Side-chain swaps in a minibinder against a Bacteroidota SRPBCC domain-containing protein

The starting design is a helical minibinder of 63 residues that sits with its third helix, and the loop leading into it, against an SRPBCC domain-containing protein from a Bacteroidota bacterium. Every structure and every effect on binding described here is computed, not measured.

Target sequence: MPTIEQTYEMNATPEEVFEALVNADIIQDWSNDEAKMGSEVGAAFSLWGGQMFGTNLEVVKNKKLVQEWCYDQWEKPSKVTFTIKTKGKKTIVDLLHEEVPEKSVNSISDGWDAYYLGAIKKMFEEKK

Starting binder: MRRELRELQRRLDRAAANGGDIEELYRVKEEIEVYLEAEEFPFDALYAMKIFRRYLREAEANQ

Co-folded model of the target and the binder:
């Protein structure tokens, strides 16, 4: 099954980026949609009206979030890893999305930029 | 196809204008659901469904 790898440069601190990934109120701000999310290992999350859901597999505060992503249309879950690190005064977010269905891999890759990490990046750019 | 989903999003925008056309919002929702079941554009279709839910709430709130 395909793997998606992307890298984003964020005009924000690692703490702000991490909060944008795990804080449900902040997620609702940048996504304009209801969200349930938490920062604990084993915490369940729910996005896009519950259509995409899963659990946190690994959490390293301000540095790493690994999630199992479930979607009823997928025969098996996919795995999403966000890695947060610094580069000078900027924050770098690396995305690794594994076990992605081949028929949707390109549209999912574009969607990360259009609707998720790209939306987070835009939120931070607009604050300035 | 992604182009068709973008046209559905534009129909949602038009239905939302001037206080919201709830009947047209639901007609567009039904078409988006076809794309959800097709699996090819999951994020695009989920994004379109999000827009539908937001516009419906806004249209109902304008009463």
């Amino acid at each position: 099954m395909p793997t998606i790898e992307q890298t984003y440069e964020m005009n924000a601190t690692p703490e702000e980026v991490f909060e944008a990934l795990v804080n449900a109120d902040i997620i609702q701000d940048w996504s304009n949609d209801e969200a349930k999310m938490g920062s604990e290992v084993g915490a369940a999350f729910s996005l896009w009206g519950g259509q995409m859901f899963g659990t946190n597999l690994e959490v390293v505060k301000n540095k790493k979030l690994v999630q199992e992503w479930c979607y009823d249309q997928w025969e098996k879950p996919s795995k999403v890893t966000f890695t947060i690190k610094t580069k000078g005064k900027k924050t770098i977010v690396d995305l690794l999305h594994e076990e992605v269905p081949e028929k949707s891999v390109n549209s999912i890759s574009d969607g990360w930029d259009a609707y998720y990490l790209g939306a987070i990046k835009k939120m931070f750019e607009e604050k300035k | 196809m992604r182009r068709e989903l973008r046209e559905l999003q534009r129909r949602l925008d038009r239905a939302a204008a001037n206080g919201g056309d709830i009947e047209e919002l639901y007609r567009v929702k039904e078409e988006i659901e076809v794309y959800l079941e097709a699996e090819e554009f999951p994020f695009d279709a989920l994004y379109a469904m999000k827009i539908f839910r937001r516009y419906l709430r806004e249209a109902e709130a304008n009463q």

Binder F43 lies in a hydrophobic pocket that includes target W48, W69, I108, W112 and Y115, with binder P42 and L46 packed nearby. Binder D44 and Y47 meet target Y115, while binder K50 and R53 reach target D33. On the other side, binder L36 and the following loop run past target Y71, Q73, K103 and S107. Binder R2 forms a salt bridge with target D110. Each mutant is made from the best design so far, the incumbent, and compared with it.

1. P42I is predicted to stabilize the complex and becomes the incumbent. At the start of helix 3, isoleucine keeps proline's packing against target Y71, S104 and I108, and adds both packing and a backbone hydrogen bond with target S107. Proline has no backbone NH, so freeing that group may contribute, although the adjoining binder loop also rearranges its contacts.

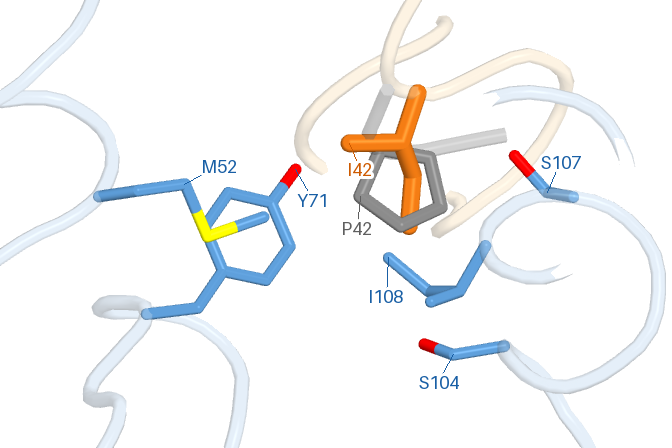
P42I beside target Y71, S104, S107 and I108, with the old side chain in gray, the new one in orange and target residues in blue. These views use one predicted model apiece and draw its polar contacts as dashes; the text goes by what most predictions agree on, which may be fewer bonds.

2. With R2E, E39Q, F41Y and Y47N, predicted affinity is higher, and all four swaps are kept. In the loop, Q39 gains a hydrogen bond to the backbone of target Q73, while Y41 only grazes target S107. N47 still lies against target Y115, and position 2 has no stable contact in either design. Binder F43 gains target W69 and W112, and I42 shifts its packing toward target W74. No single swap can be credited.

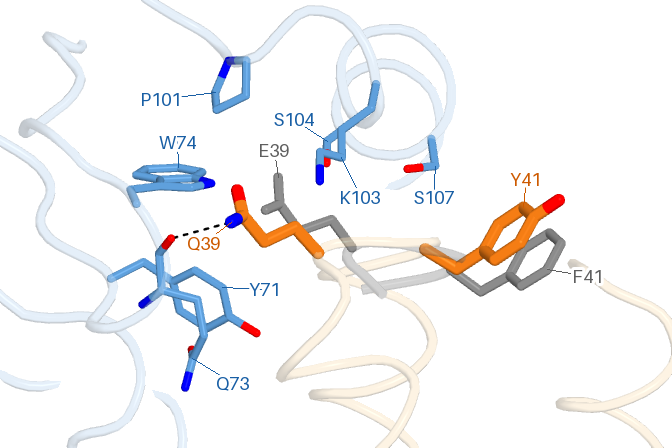
E39Q and F41Y with target Q73, K103, S104 and S107.

3. Y41F, L46A and R53A together have a strongly negative predicted effect. Both alanines, on helix 3, lose touch with target W48, and the salt bridge from binder R53 to target D33 disappears. Loop residue F41 regains a backbone hydrogen bond to target S107. Shortening the two helix side chains is the likeliest cause, though neither is tested alone.

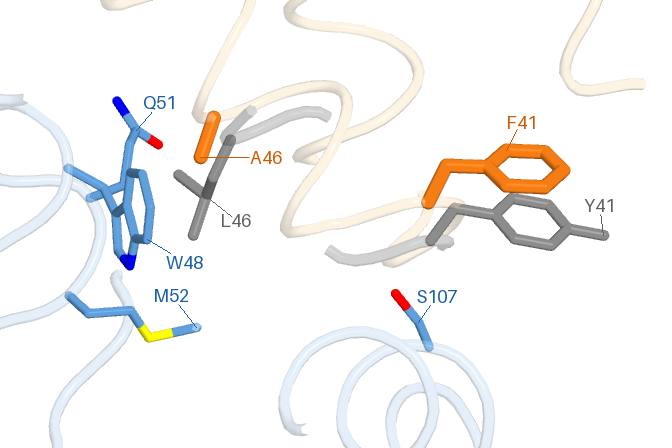
L46A and Y41F with target W48, Q51, M52 and S107.

4. A38G with I42H is predicted to destabilize the complex severely. In the incumbent, loop residue A38 just brushes target K103, and I42 rests against target Y71 and W74. The mutant cannot be placed reliably on the target, so its contacts are unknown. A polar histidine may be a poor substitute for isoleucine on this aromatic patch.

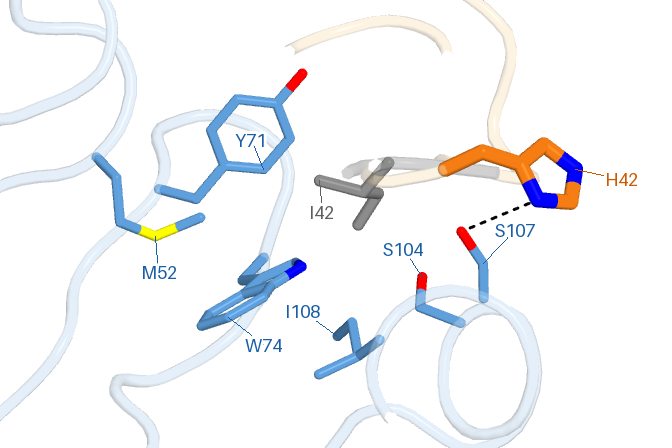
I42H with target Y71, W74, S104 and I108.

5. For A38Q, Y41Q and I42Q, predicted affinity is far lower. Again the model finds no trustworthy binding arrangement. The two loop residues had little contact to lose, which points tentatively to position 42, where a polar side chain once more replaces the hydrocarbon that faced target Y71 and W74.

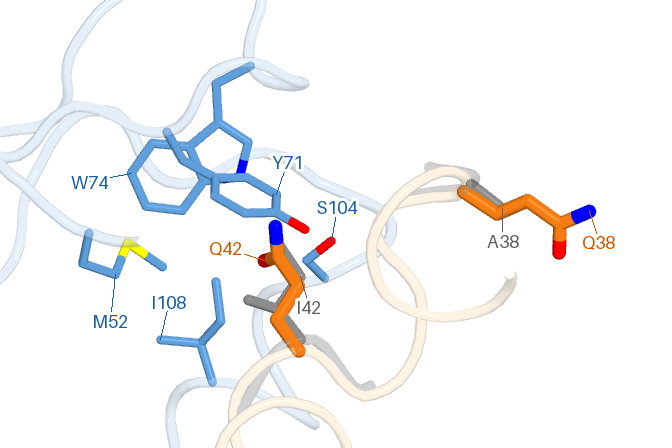
I42Q and A38Q with target Y71, W74, S104 and I108.

6. The predicted effect of L46M with K50A is positive, and this mutant takes over as incumbent. On helix 3, M46 keeps target W48 and Q51 and also reaches target M52. A50 gives up a hydrogen bond to the backbone of target S31 but stays against target D33. Binder F43 adds target Y116, and R53 bonds to the backbone of target W48. Methionine's longer reach is a plausible benefit, but the two swaps are not separated.

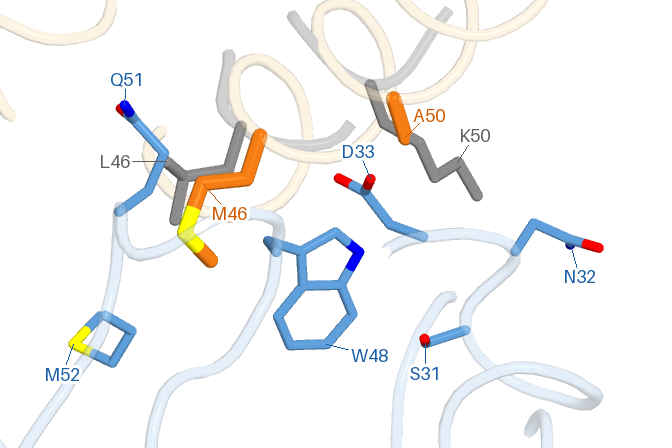
L46M and K50A with target S31, D33, W48, Q51 and M52.

7. L36Y and D44N lower predicted affinity sharply. Y36, on helix 2, keeps its contact with target Q51 and its backbone bond to target Y71, and now packs against that tyrosine too. N44, on helix 3, meets target Y115 as aspartate did, hydrogen bond included. The contacts do not explain the drop; the lost charge or the added bulk could be responsible.

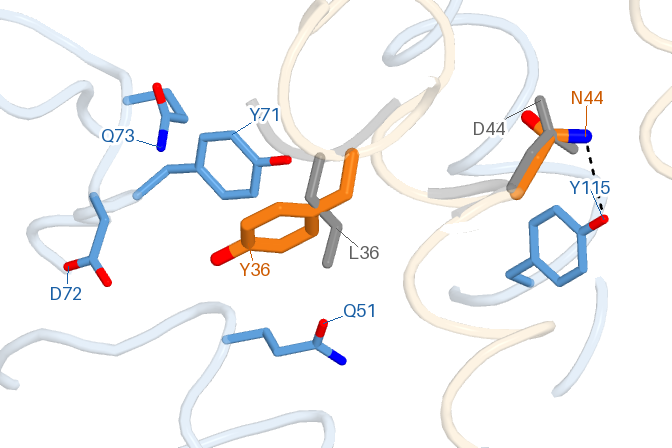
L36Y and D44N with target Q51, Y71 and Y115.

8. Combining L36M, I42L, M46L and N47Q is predicted to destabilize the complex. M36 and Q47 keep their predecessors' partners, and L42 adds a backbone bond to target S107. However, L46 no longer reaches target M52, and binder F43 loses target W69 and W112. Looser hydrophobic packing may outweigh the new hydrogen bonds.

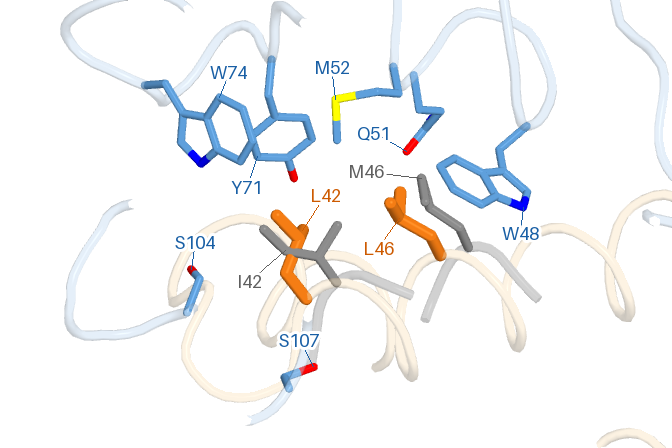
I42L and M46L with target W48, M52, Y71, W74 and S107.

9. Q39Y alone has a large negative predicted effect. Tyrosine reproduces the loop glutamine's contacts with target Q73, K103 and S104. Elsewhere, binder I42 gains target I108 and F43 loses target W112. These small shifts hardly account for so large a change, though a rigid ring may fit this spot less comfortably than a slender amide.

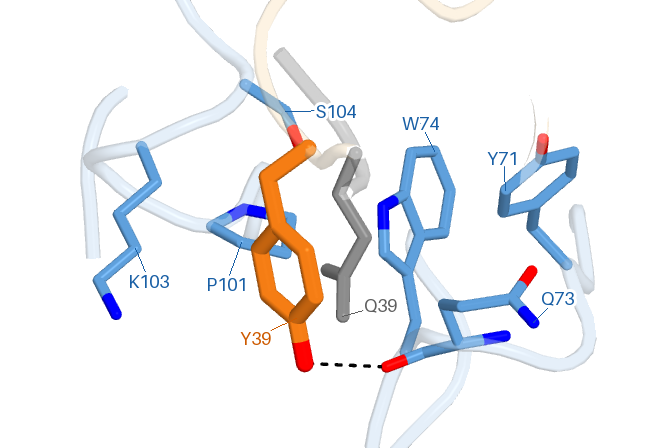
Q39Y with target Q73, W74, K103 and S104.

10. With F43L, predicted affinity is lower. Leucine still touches target W48, I108, G111 and Y115, but loses target W69, W112 and Y116. The smaller side chain probably underfills this aromatic pocket, and a new contact between binder M46 and target Y71 does not make up for it.

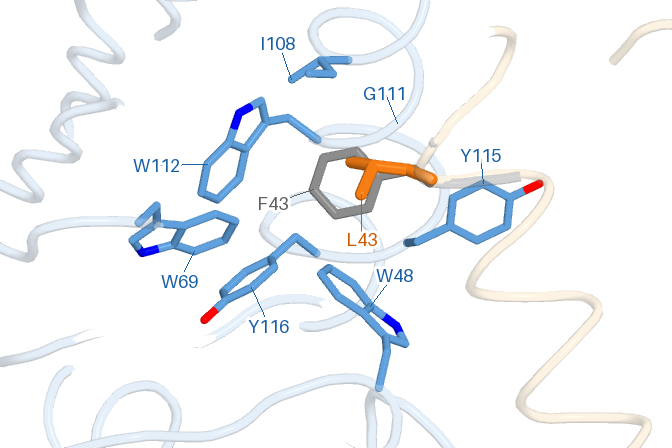
F43L among target W48, W69, I108, W112, Y115 and Y116.

11. L36M, this time by itself, is predicted to destabilize the complex. Methionine retains the contact with target Q51 and the backbone bond to target Y71, and adds packing against the latter. No lost contact explains the result. Leucine's branched, less flexible side chain may simply suit this part of helix 2.

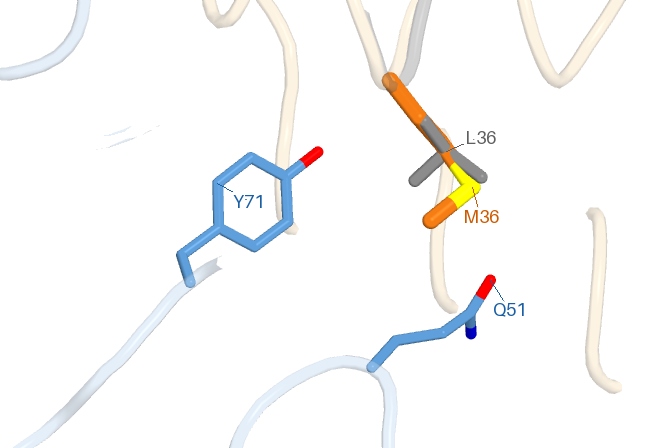
L36M with target Q51 and Y71.

12. For N47F, the predicted effect is negative. Both side chains reach from helix 3 to target Y115, so the contacts offer no clear reason. The phenyl ring finds no additional partner and may leave hydrophobic surface exposed to solvent.

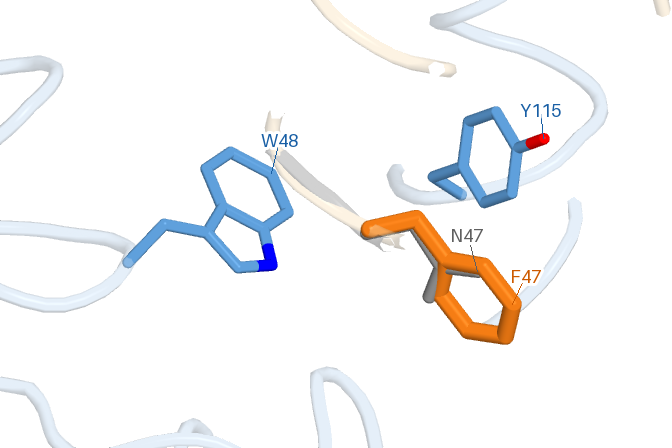
N47F with target W48 and Y115.

13. E37M and R53L give lower predicted affinity. M37, on helix 2, settles against target Q73, which glutamate only skimmed. L53 touches target G49 but cannot replace arginine's salt bridge to target D33 or its hydrogen bond to the backbone of target W48. Losing these polar links is the likely cost, consistent with mutant 3.

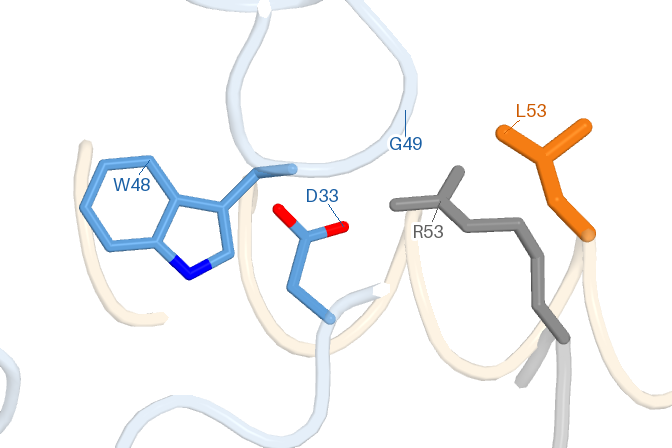
R53L with target D33, W48 and G49.

14. E40T with D44S is predicted to destabilize the complex greatly. Loop position 40 is in marginal contact with target S107 before and after. S44 remains against target Y115 but loses the hydrogen bond. Since N44 kept that bond in mutant 7 and also fared badly, the carboxylate itself may matter, although both mutants carry a second swap.

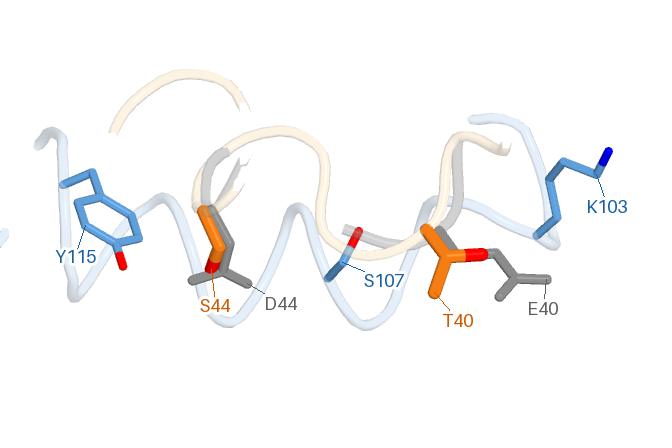
D44S and E40T with target K103, S107 and Y115.

15. With Q9E, E37R and A38G, predicted affinity is higher, and the mutant becomes the incumbent. Position 9, on helix 1, has no lasting target contact, and positions 37 and 38 stay at the fringe of the interface. Binder I42 gains target I108 and a backbone bond to target S107, while F43 loses target W112. The benefit may be indirect, perhaps through a resettled loop. Glycine is tolerated here, which casts more suspicion on I42H in mutant 4.

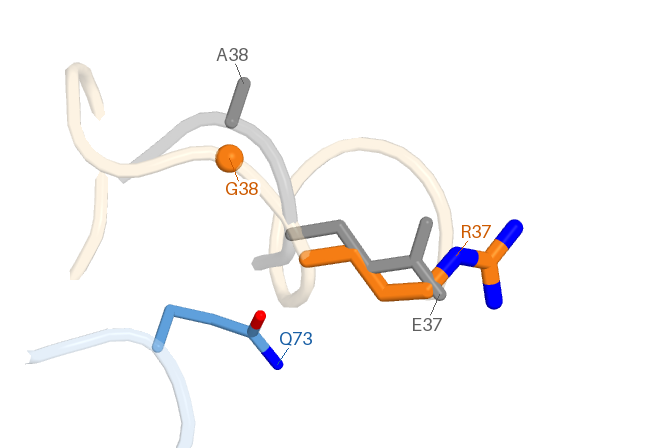
E37R and A38G with target Q73.

16. The predicted effect of Y41P, I42L and M46L is negative. P41, like tyrosine, scarcely meets target S107. L42 keeps its packing but loses the backbone bond to that serine, and L46 loses target M52. Binder F43 trades target Y116 for target W112. As in mutant 8, the two leucines arrive together, so their contributions cannot be told apart.

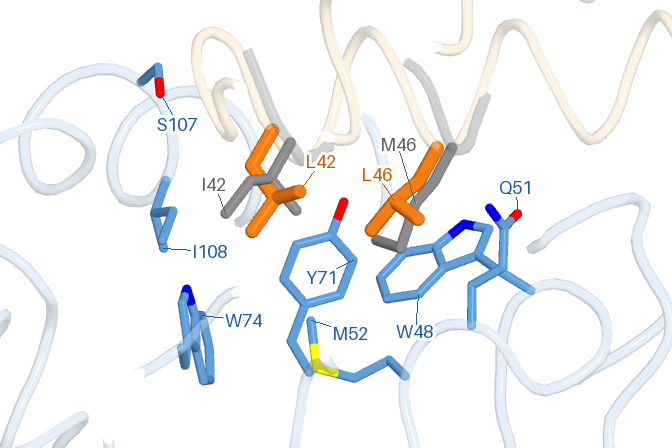
I42L and M46L with target M52, Y71, W74, S107 and I108.

17. Q39D, E40Q, F43Y and D44G leave predicted affinity much lower. The shorter D39 lets go of target Q73, and Q40 bonds to the backbone of target K103 in place of the link to target S107. Y43 stays in the pocket but loses target W69, while G44 gives up the hydrogen bond and nearly all contact with target Y115. Several of these losses may add up.

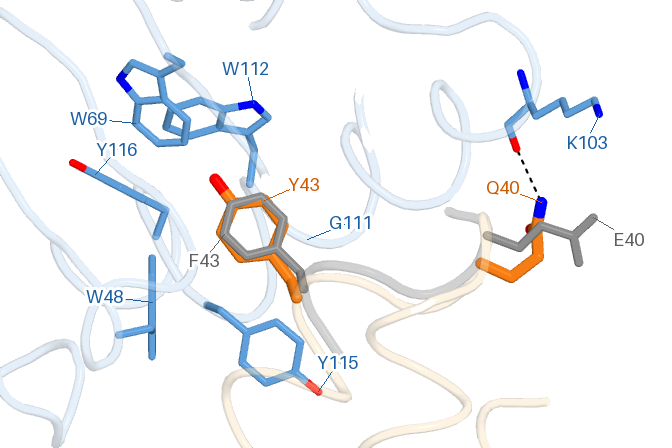
F43Y and E40Q with target W48, W69, K103, Y115 and Y116.

The best design is mutant 15, with a predicted affinity far above that of the start. It carries R2E, Q9E, E37R, A38G, E39Q, F41Y, P42I, L46M, Y47N and K50A, and its interface is modelled with confidence.

Final binder: MERELRELERRLDRAAANGGDIEELYRVKEEIEVYLRGQEYIFDAMNAMAIFRRYLREAEANQ

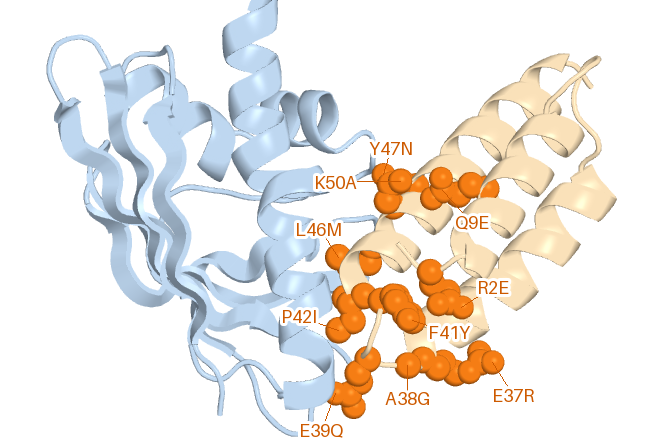
The final complex, with the target in pale blue, the binder in pale orange and side chains that differ from the start as orange spheres.

Against this target, the predictions favor a hydrophobic center on binder helix 3. Phenylalanine at 43 fills the pocket around target W48, W69, I108, Y115 and Y116, and isoleucine at 42 covers target Y71, W74 and I108. Single swaps support both choices. Methionine at 46 extends to target M52, though its support comes from combined swaps.

Around that center, the predictions favor leucine at binder 36 against target Q51 and glutamine at 39 bonding to the backbone of target Q73. Aspartate at 44 and asparagine at 47 meet target Y115, and arginine at 53 pairs with target D33. The evidence for positions 44 and 53 also rests on combined swaps.

The clearest things to avoid for predicted affinity are leucine at binder 43, tyrosine at 39, methionine at 36 and phenylalanine at 47. Polar residues at 42 and removal of the charges at 44 or 53 are probably unfavorable too. Adding hydrophobic bulk at the rim is no dependable route to better predicted binding, even when the local contacts survive.